Antibody Fv mutants against a ribonuclease P protein component

The target was the ribonuclease P protein component of Candidatus Hepatoplasma crinochetorum: MKKIYSLKNKQLFQKVLSEGKKWYSEYFSIFYLPNDETKIGISIPKKHGDAVFRNKQKRQIKNIIGNFQNLNLIKKNFIIIVKKPFYDLSFEKKEQIIINLLNKFI

The starting heavy (HC) and light (LC) variable domains, each numbered sequentially, were: VH: EVQLVESGGGLVQPGGSLRLSCAASGFDIDDYAMHWVRQAPGKGLEWVASIYTDVDLTSYADSVKGRFTISADTSKNTAYLQMNSLRAEDTAVYYCARVIVTDSPEGSRGVFAYWGQGTLVTVSS VL: DIQMTQSPSSLSASVGDRVTITCRASQSIGNGLAWYQQKPGKAPKLLIYSASTLQSGVPSRFSGSRSGTDFTLTISSLQPEDFATYYCQQAFKYPLTFGQGTKVEIK

Modelled complex:
């Protein structure tokens, strides 16, 4: 995932959590606000595993998102919070689920 | 199968305290926002509080702010409502509720697909 | 806070009747509205979310619609098990708020 699409600002992250629209799906909790650009934050809660595990899962998700062709069309500050059932999926299923998720926002 | 079981209700004097529990099964409470909703006898429904532990997000109705604290123990898969400085108007059945899961982002936030049976709190001298 | 105003507060109807209940939001909530049914001594049951989407397992005689900030729950042909109290709820922003309820009684 290109760095221009990363949501890194802590104050903006907290604003999206508190003020954003919320969507609870099977594998993710999604918070979002409209924006002129696309910014994506990925949150893997610390209680889901150690740092090695969480970093591996985050890299997989970033890699899948980075291959999505139309990221610039989302135009939202967008936080993806990962639920535990996601981690047990095959890479092909994870890819399919994330592509379907992103398509819901274009 | 999703189940929610409330406990801890009872009779308490004004100014007293109670702690309600909501034991969850069939899902991990870490993964969902959990809520308390109350209903005074013969009255309508009132949202009380919510917690989403994965992002440390809590919210309270103005009527309970500063007196009630929502929390969760993920090792026991249980949410709690600590009720302090209780008043007669806090007398109600207290329901624990979990949000709906949907396939698309529109219009379903803070909607309660799953409810416990409720536990009665009576605040009376 | 967003106020939800239901009408009527009660109604009497016969089995087979078409019943409509309305709910008005004090400001725009988009499609962020749910309808619940509650029978005495029981927890509420979700009927409709997103203004018009029927919850799984809910009979097709229940439907919801929206016109601006006005929302309607319709029961096309009332059945004996439908005598209950109905609540609307906005799910748009905190604090989450409910209408005061509509009691549907046997005529």
């Amino acid at each position: 995932m290109k760095k221009i699409y990363s949501l890194k600002n802590k104050q903006l992250f907290q604003k999206v959590l508190s003020e954003g629209k919320k969507w609870y799906s099977e594998y993710f909790s999604i918070f979002y606000l409209p924006n002129d650009e696309t910014k994506i934050g990925i949150s893997i809660p610390k209680k889901h595993g150690d740092a090695v595990f969480r970093n591996k899962q985050k890299r997989q998700i970033k890699n899948i998102i980075g291959n999505f062709q139309n990221l610039n069309l989302i135009k939202k500050n967008f936080i993806i919070i990962v639920k535990k059932p996601f981690y047990d999926l095959s890479f092909e299923k994870k890819e399919q689920i994330i592509i379907n998720l992103l398509n819901k926002f274009i | 199968e999703v189940q929610l079981v409330e406990s801890g209700g009872g009779l308490v004097q004004p100014g007293g305290s109670l702690r309600l529990s909501c034991a969850a099964s069939g899902f991990d409470i870490d993964d969902y926002a959990m809520h308390w909703v109350r209903q005074a006898p013969g009255k309508g429904l009132e949202w009380v509080a919510s917690i989403y532990t994965d992002v440390d997000l809590t919210s309270y109705a103005d009527s309970v702010k500063g007196r009630f604290t929502i929390s969760a123990d993920t090792s026991k898969n249980t949410a709690y409502l600590q009720m302090n400085s209780l008043r007669a108007e806090d007398t109600a059945v207290y329901y624990c509720a979990r949000v709906i899961v949907t396939d698309s982002p529109e219009g379903s936030r803070g909607v309660f697909a799953y409810w416990g049976q409720g536990t009665l709190v009576t605040v009376s001298s | 806070d967003i106020q939800m105003t239901q009408s009527p507060s009660s109604l009497s109807a016969s089995v087979g009747d078409r019943v409509t209940i309305t709910c008005r939001a004090s400001q725009s909530i988009g499609n962020g509205l749910a309808w619940y049914q509650q029978k005495p001594g029981k927890a509420p049951k979700l009927l409709i979310y997103s203004a018009s989407t029927l919850q799984s397992g809910v009979p097709s005689r229940f439907s919801g619609s929206r016109s601006g900030t006005d929302f309607t729950l319709t029961i096309s042909s009332l059945q004996p098990e439908d005598f209950a109290t109905y609540y609307c709820q906005q799910a748009f922003k905190y604090p989450l708020t409910f209408g005061q309820g509509t009691k549907v009684e046997i005529k």

All structures and outcomes here were computed predictions, not laboratory measurements.

The first mutant, HC V101->R/S104->T, ranked far worse than the starting design, which remained the running best. In CDR-H3, HC V101 had rested against target S25, and HC S104 had formed a backbone hydrogen bond with target W23. The mutant could not be placed reliably on the target, so neither mutation could be blamed individually.

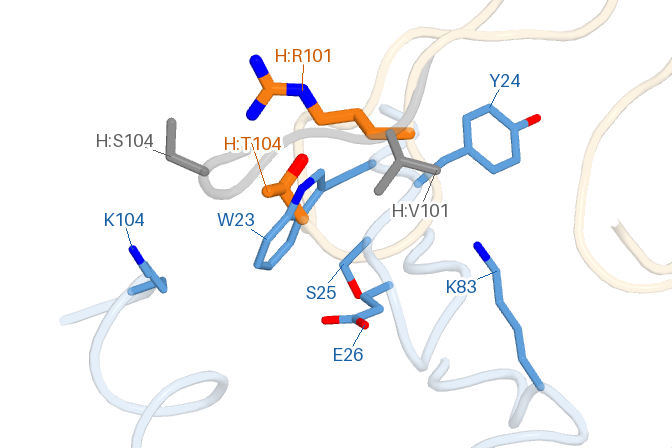
HC V101->R/S104->T is overlaid on the earlier pose near target W23, Y24 and S25, with old side chains gray, new ones orange and target residues blue. The close-ups each come from a single predicted structure, whose polar contacts are dashed; the text counts only contacts that most of the models share.

With HC A33->E/LC F92->D, computed binding went up. HC A33 in CDR-H1 had only leaned on target Y24; glutamate kept that contact, hydrogen-bonded to Y24 and formed a salt bridge with target K22. In CDR-L3, LC F92 had lacked a stable partner, and aspartate just reached target K21. Acidic groups plausibly suited this lysine-bearing strand, although HC T53 and D54 lost their bonds to target K47. Both mutations were carried forward.

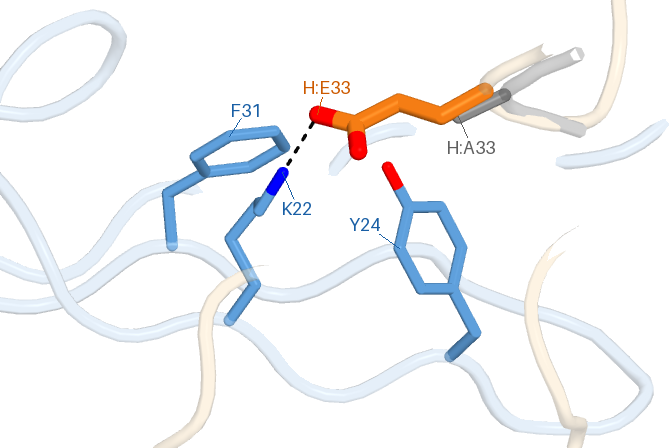
HC A33->E is shown with target K22, Y24 and F31.

HC D54->R/P105->D was predicted to be strongly deleterious, and no dependable pose emerged. HC D54 in CDR-H2 had contacted target P45 and hydrogen-bonded to H48, while HC P105 in CDR-H3 had nestled against target W23, K104 and F105. Either a positive charge near target K47 or a carboxylate against aromatic rings could have been responsible.

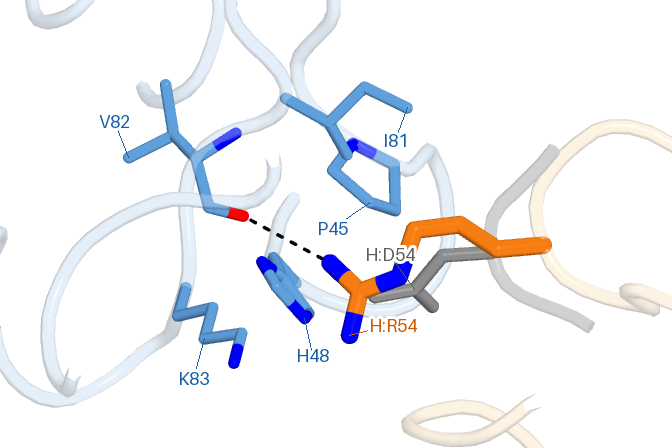
HC D54->R is shown with target P45, H48 and I81.

The single mutation HC R109->S raised predicted affinity and gave a new running best. This CDR-H3 arginine had hydrogen-bonded to the backbone of target S18 and G20, but held its positive charge close to target K22. Serine still touched K22, and relief of the repulsion probably outweighed the lost bonds. LC D92 now formed a salt bridge with target K21, and LC Y94 settled against K22.

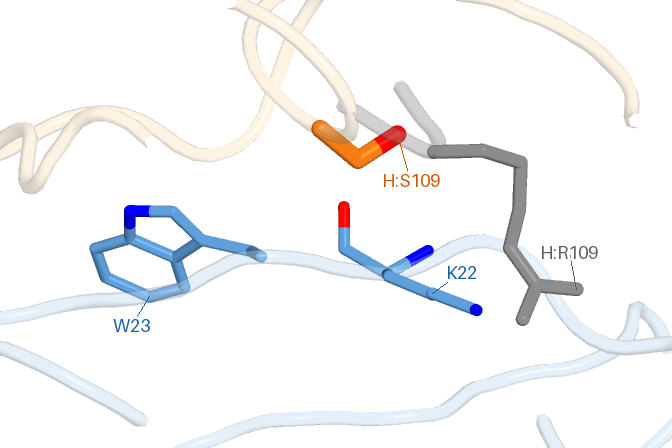
HC R109->S is shown with target K22 and W23, with the old binder overlaid on the new pose.

For HC T102->I/P105->T, computed binding went down sharply. Isoleucine kept the backbone bonds of HC T102 to target W23 and Y24, but lacked the hydroxyl for its side-chain bond to W23. Threonine at HC 105 stayed against target K104 and F105 and gained a backbone bond to Y32, but gave up the proline's packing on W23. HC D103 also lost its backbone bond to target K104. New backbone bonds elsewhere apparently did not make up for the poorer fit around the tryptophan.

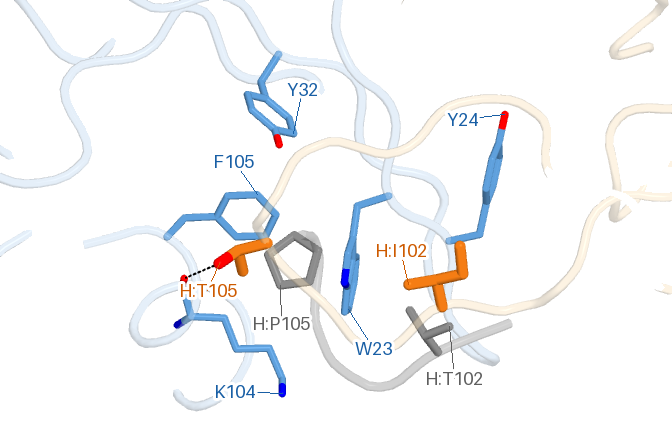
HC T102->I/P105->T is shown with target W23, Y24, Y32, K104 and F105.

HC V55->I/S109->L ranked worse than the running best. Isoleucine in CDR-H2 added target F31 to the valine's nonpolar contacts with L17 and I81. Leucine lay against target K22, as serine had, while LC Y94 lost its contact with that lysine. Crowding there was possible, but the contacts offered no clear explanation.

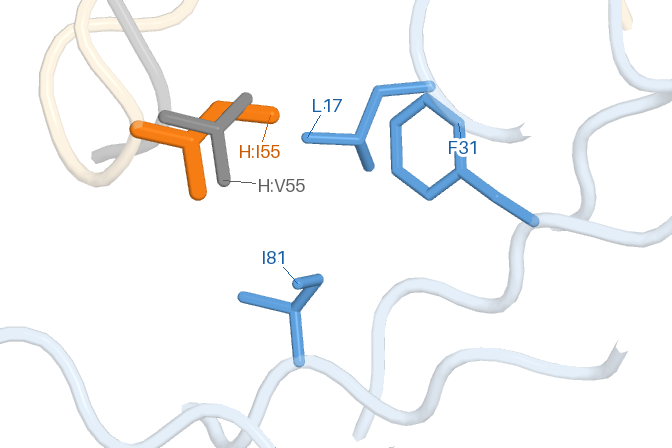
HC V55->I is shown with target L17, F31 and I81.

Predicted affinity fell steeply with HC T102->W/S109->D. Tryptophan lay against target W23 and Y24 and preserved the backbone bonds, but the threonine's side-chain bond to W23 disappeared. Aspartate hydrogen-bonded to the backbone of target K22 without forming a salt bridge. Both replacements of HC T102 had now fared badly, suggesting a need for its small polar side chain, although neither was tested alone.

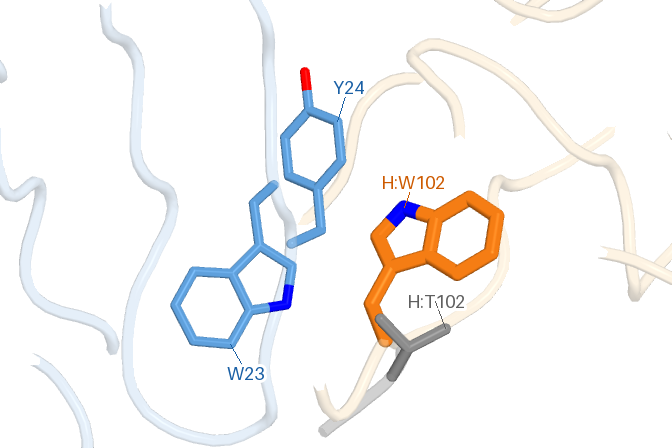
HC T102->W is shown with target W23 and Y24.

HC D30->S/D54->E was expected to help. In CDR-H1, HC D30 had by now only rested against target K47, whereas serine hydrogen-bonded to it. Glutamate at HC 54 kept the contact with target P45 and restored the salt bridge to K47, probably through its longer reach. HC P105 gained contact with target Y32, while HC D28 lost its salt bridge to target K84. The pair entered the running best.

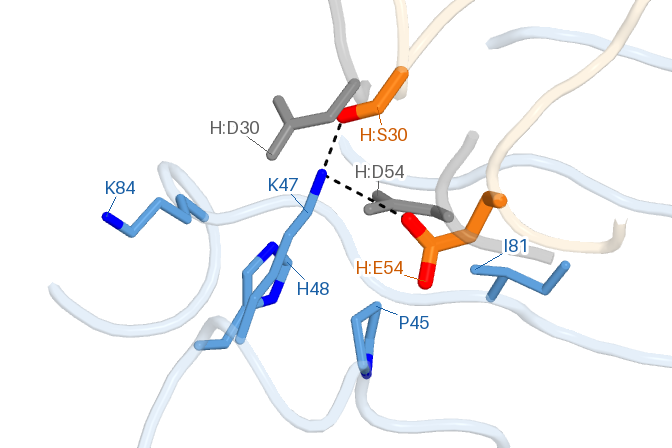
HC D30->S/D54->E is shown with target P45, K47, H48 and K84.

The mutant HC S30->D/LC Y94->L was predicted to be deleterious. The restored aspartate replaced the serine's hydrogen bond to target K47 with a salt bridge, but leucine in CDR-L3 did not maintain the tyrosine's contact with target K22. HC Y52 also lost touch with target I81. The missing ring may have been the cost, though the mutations were not separated.

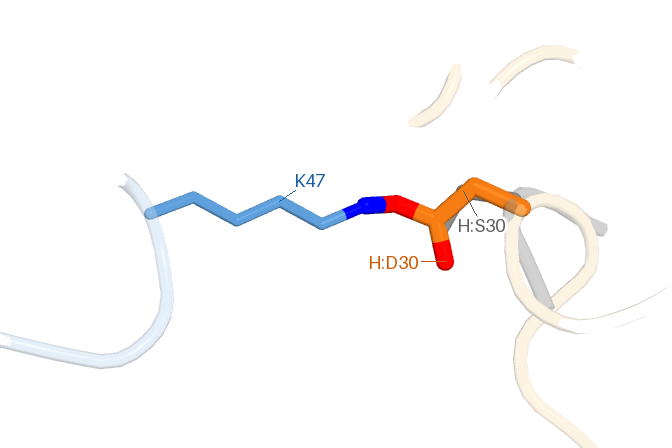
HC S30->D is shown with target K47.

HC V99->Q/S109->E left computed binding about level and was not retained. Glutamine in CDR-H3 lay against target Y24, as valine had. Glutamate exchanged the hydrogen bond that HC S109 now made to the backbone of target K22 for a salt bridge with K21. Losses in CDR-H2, between HC Y52 and target I81 and between HC L57 and target L17, may have offset the new charge pair.

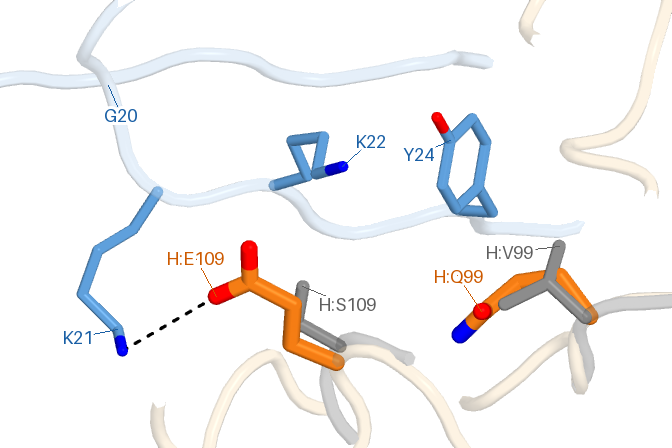
HC V99->Q/S109->E is shown with target K21, K22 and Y24.

On its own, HC Y52->N was predicted to be neutral and was set aside. This CDR-H2 tyrosine had covered target Y24, S29, F31 and I81 and hydrogen-bonded to S29, whereas asparagine only hydrogen-bonded to Y24. HC E54 left target P45 and K47 to take over the contacts with S29 and I81, and HC Y32 met target Y24. This rearrangement seemed to compensate for the ring.

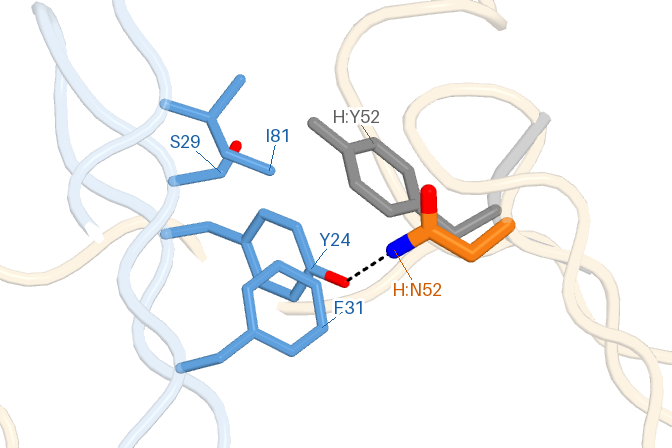
HC Y52->N is shown with target Y24, S29, F31 and I81.

LC G30->D ranked about the same as the running best, which stood. The CDR-L1 glycine had no lasting contact, and aspartate formed a salt bridge with target K21. That lysine was already paired with LC D92, so another acidic partner may have had little to add.

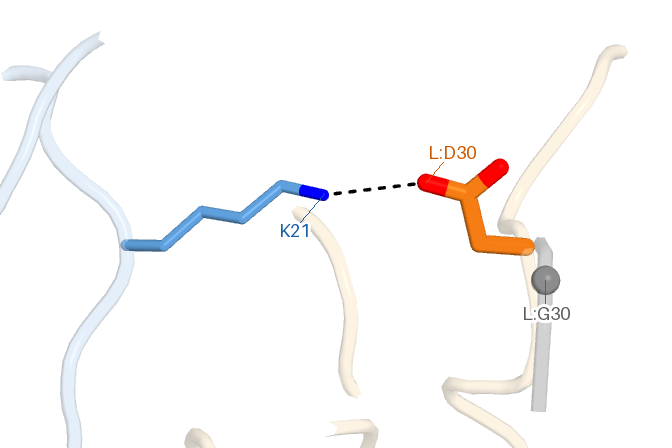
LC G30->D is shown with target K21.

Predicted affinity was likewise essentially unchanged by HC S30->Y/S109->Q, which was not kept. Tyrosine traded the hydrogen bond to target K47 for packing against P45 and K47, and HC E54 lost its salt bridge. Glutamine preserved the bond to the backbone of target K22 and also reached K21. The added packing appeared to balance the lost polar contacts.

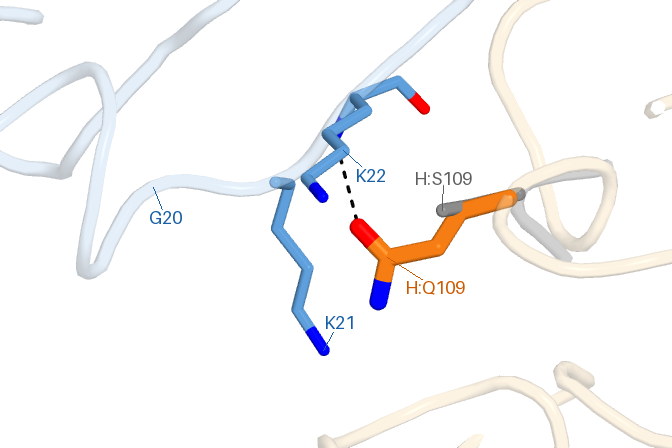
HC S109->Q is shown with target K21 and K22.

HC P105->M/S109->W was expected to hurt. Methionine touched the same target residues as proline, namely W23, Y32, K104 and F105, but would have restrained the loop less. Tryptophan lay against target K22 and Y24 without the serine's bond to the K22 backbone. HC T102 lost its side-chain bond to target W23, and HC E54 its salt bridge to target K47, suggesting that the added bulk disturbed the fit.

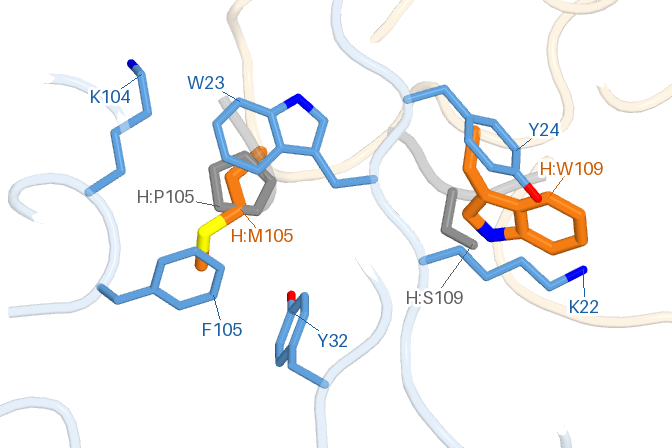
HC P105->M/S109->W is shown with target K22, W23, Y24, Y32, K104 and F105.

Computed binding also went down with HC D31->Q/S104->L. In CDR-H1, glutamine extended the aspartate's contact with target K83 to K84 and bonded to the K84 backbone, but removed a negative charge beside these lysines. Leucine only grazed target W23, losing the backbone bond made by HC S104, and HC P105 left target Y32. Either the lost charge or the shift in CDR-H3 could have accounted for the decline.

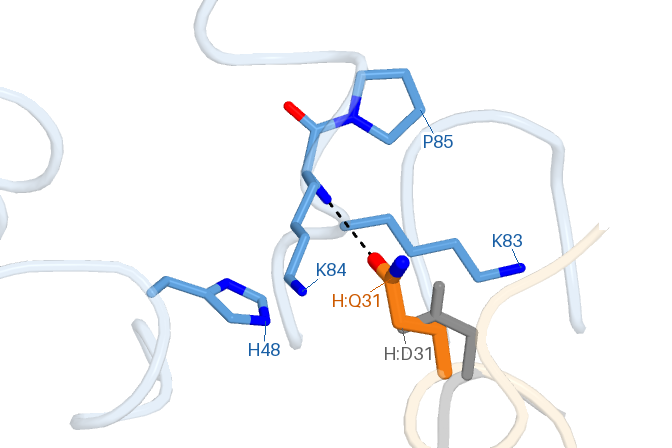
HC D31->Q is shown with target H48, K83 and K84.

HC Y52->G/V101->L ranked below the running best. Leucine added target Y24 to the valine's contact with S25, but glycine held none of the tyrosine's contacts. Since asparagine had been tolerated at HC 52, losing the ring alone was an unlikely explanation. The absence of any side chain, or the larger residue at HC 101, may have mattered.

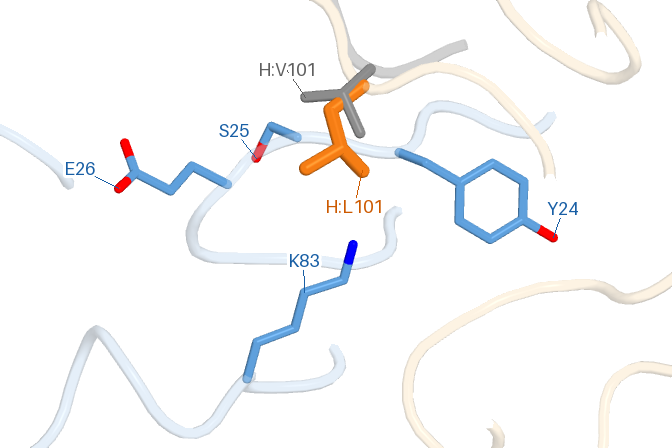
HC V101->L is shown with target Y24, S25 and K83.

HC S108->P/S109->D produced a large fall in predicted affinity. HC S108 had only brushed target W23, and proline made no persistent contact. Aspartate lost the bond to the backbone of target K22 and scarcely reached K21 or K22. Proline may have distorted CDR-H3, but both mutants with aspartate at HC 109 ranked far worse, so that residue was also suspect.

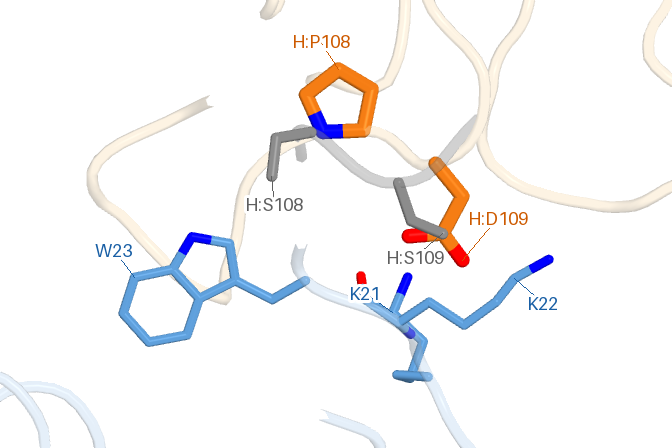
HC S108->P/S109->D is shown with target K21, K22 and W23.

The overall best design carried HC D30->S/A33->E/D54->E/R109->S and LC F92->D. It ranked far better than the starting design and had a confidently predicted interface. Its sequences were: VH: EVQLVESGGGLVQPGGSLRLSCAASGFDISDYEMHWVRQAPGKGLEWVASIYTEVDLTSYADSVKGRFTISADTSKNTAYLQMNSLRAEDTAVYYCARVIVTDSPEGSSGVFAYWGQGTLVTVSS VL: DIQMTQSPSSLSASVGDRVTITCRASQSIGNGLAWYQQKPGKAPKLLIYSASTLQSGVPSRFSGSRSGTDFTLTISSLQPEDFATYYCQQADKYPLTFGQGTKVEIK

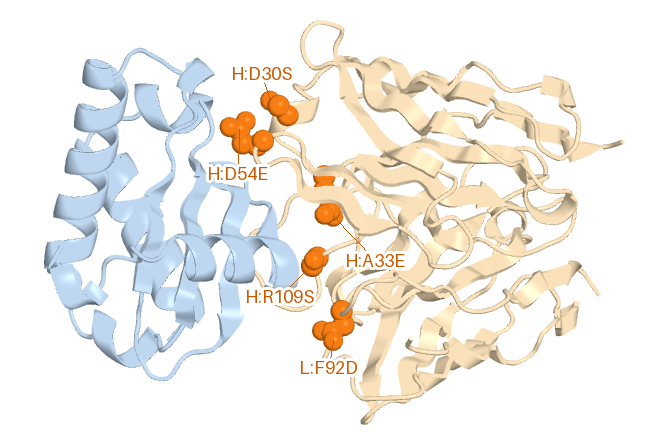
The final complex is shown with the target pale blue, the binder pale orange and side chains that differ from the start as orange spheres.

Overall, the predictions favored a binder that paired CDR-H3 with the target strand at W23 and Y24 and met the surrounding lysines with acidic or neutral polar groups. HC E33 engaged target K22 and LC D92 engaged target K21, while HC D28, S30 and E54 converged on target K47. The only gain traced to a single mutation came from removing the arginine at HC 109, beside target K22. Serine suited that position, and glutamate and glutamine appeared in neutral mutants, whereas leucine, tryptophan and aspartate appeared only in poorer ones.

In CDR-H3, the predictions favored retaining the small polar HC T102 and S104 against target W23, the rigid HC P105 against target W23, Y32, K104 and F105, and valine at HC 101. Every mutant altering these residues ranked worse, although each carried a second mutation. Nonpolar contact came from HC V55 and L57 at target L17, from LC Y94 at target K22, and from HC Y52 around target F31, where asparagine was an acceptable substitute. The changes to avoid were positive charge near the target's lysines and bulky or charged replacements in the part of CDR-H3 facing W23. Extra packing, or another salt bridge to an already paired lysine, did not by itself predict tighter binding.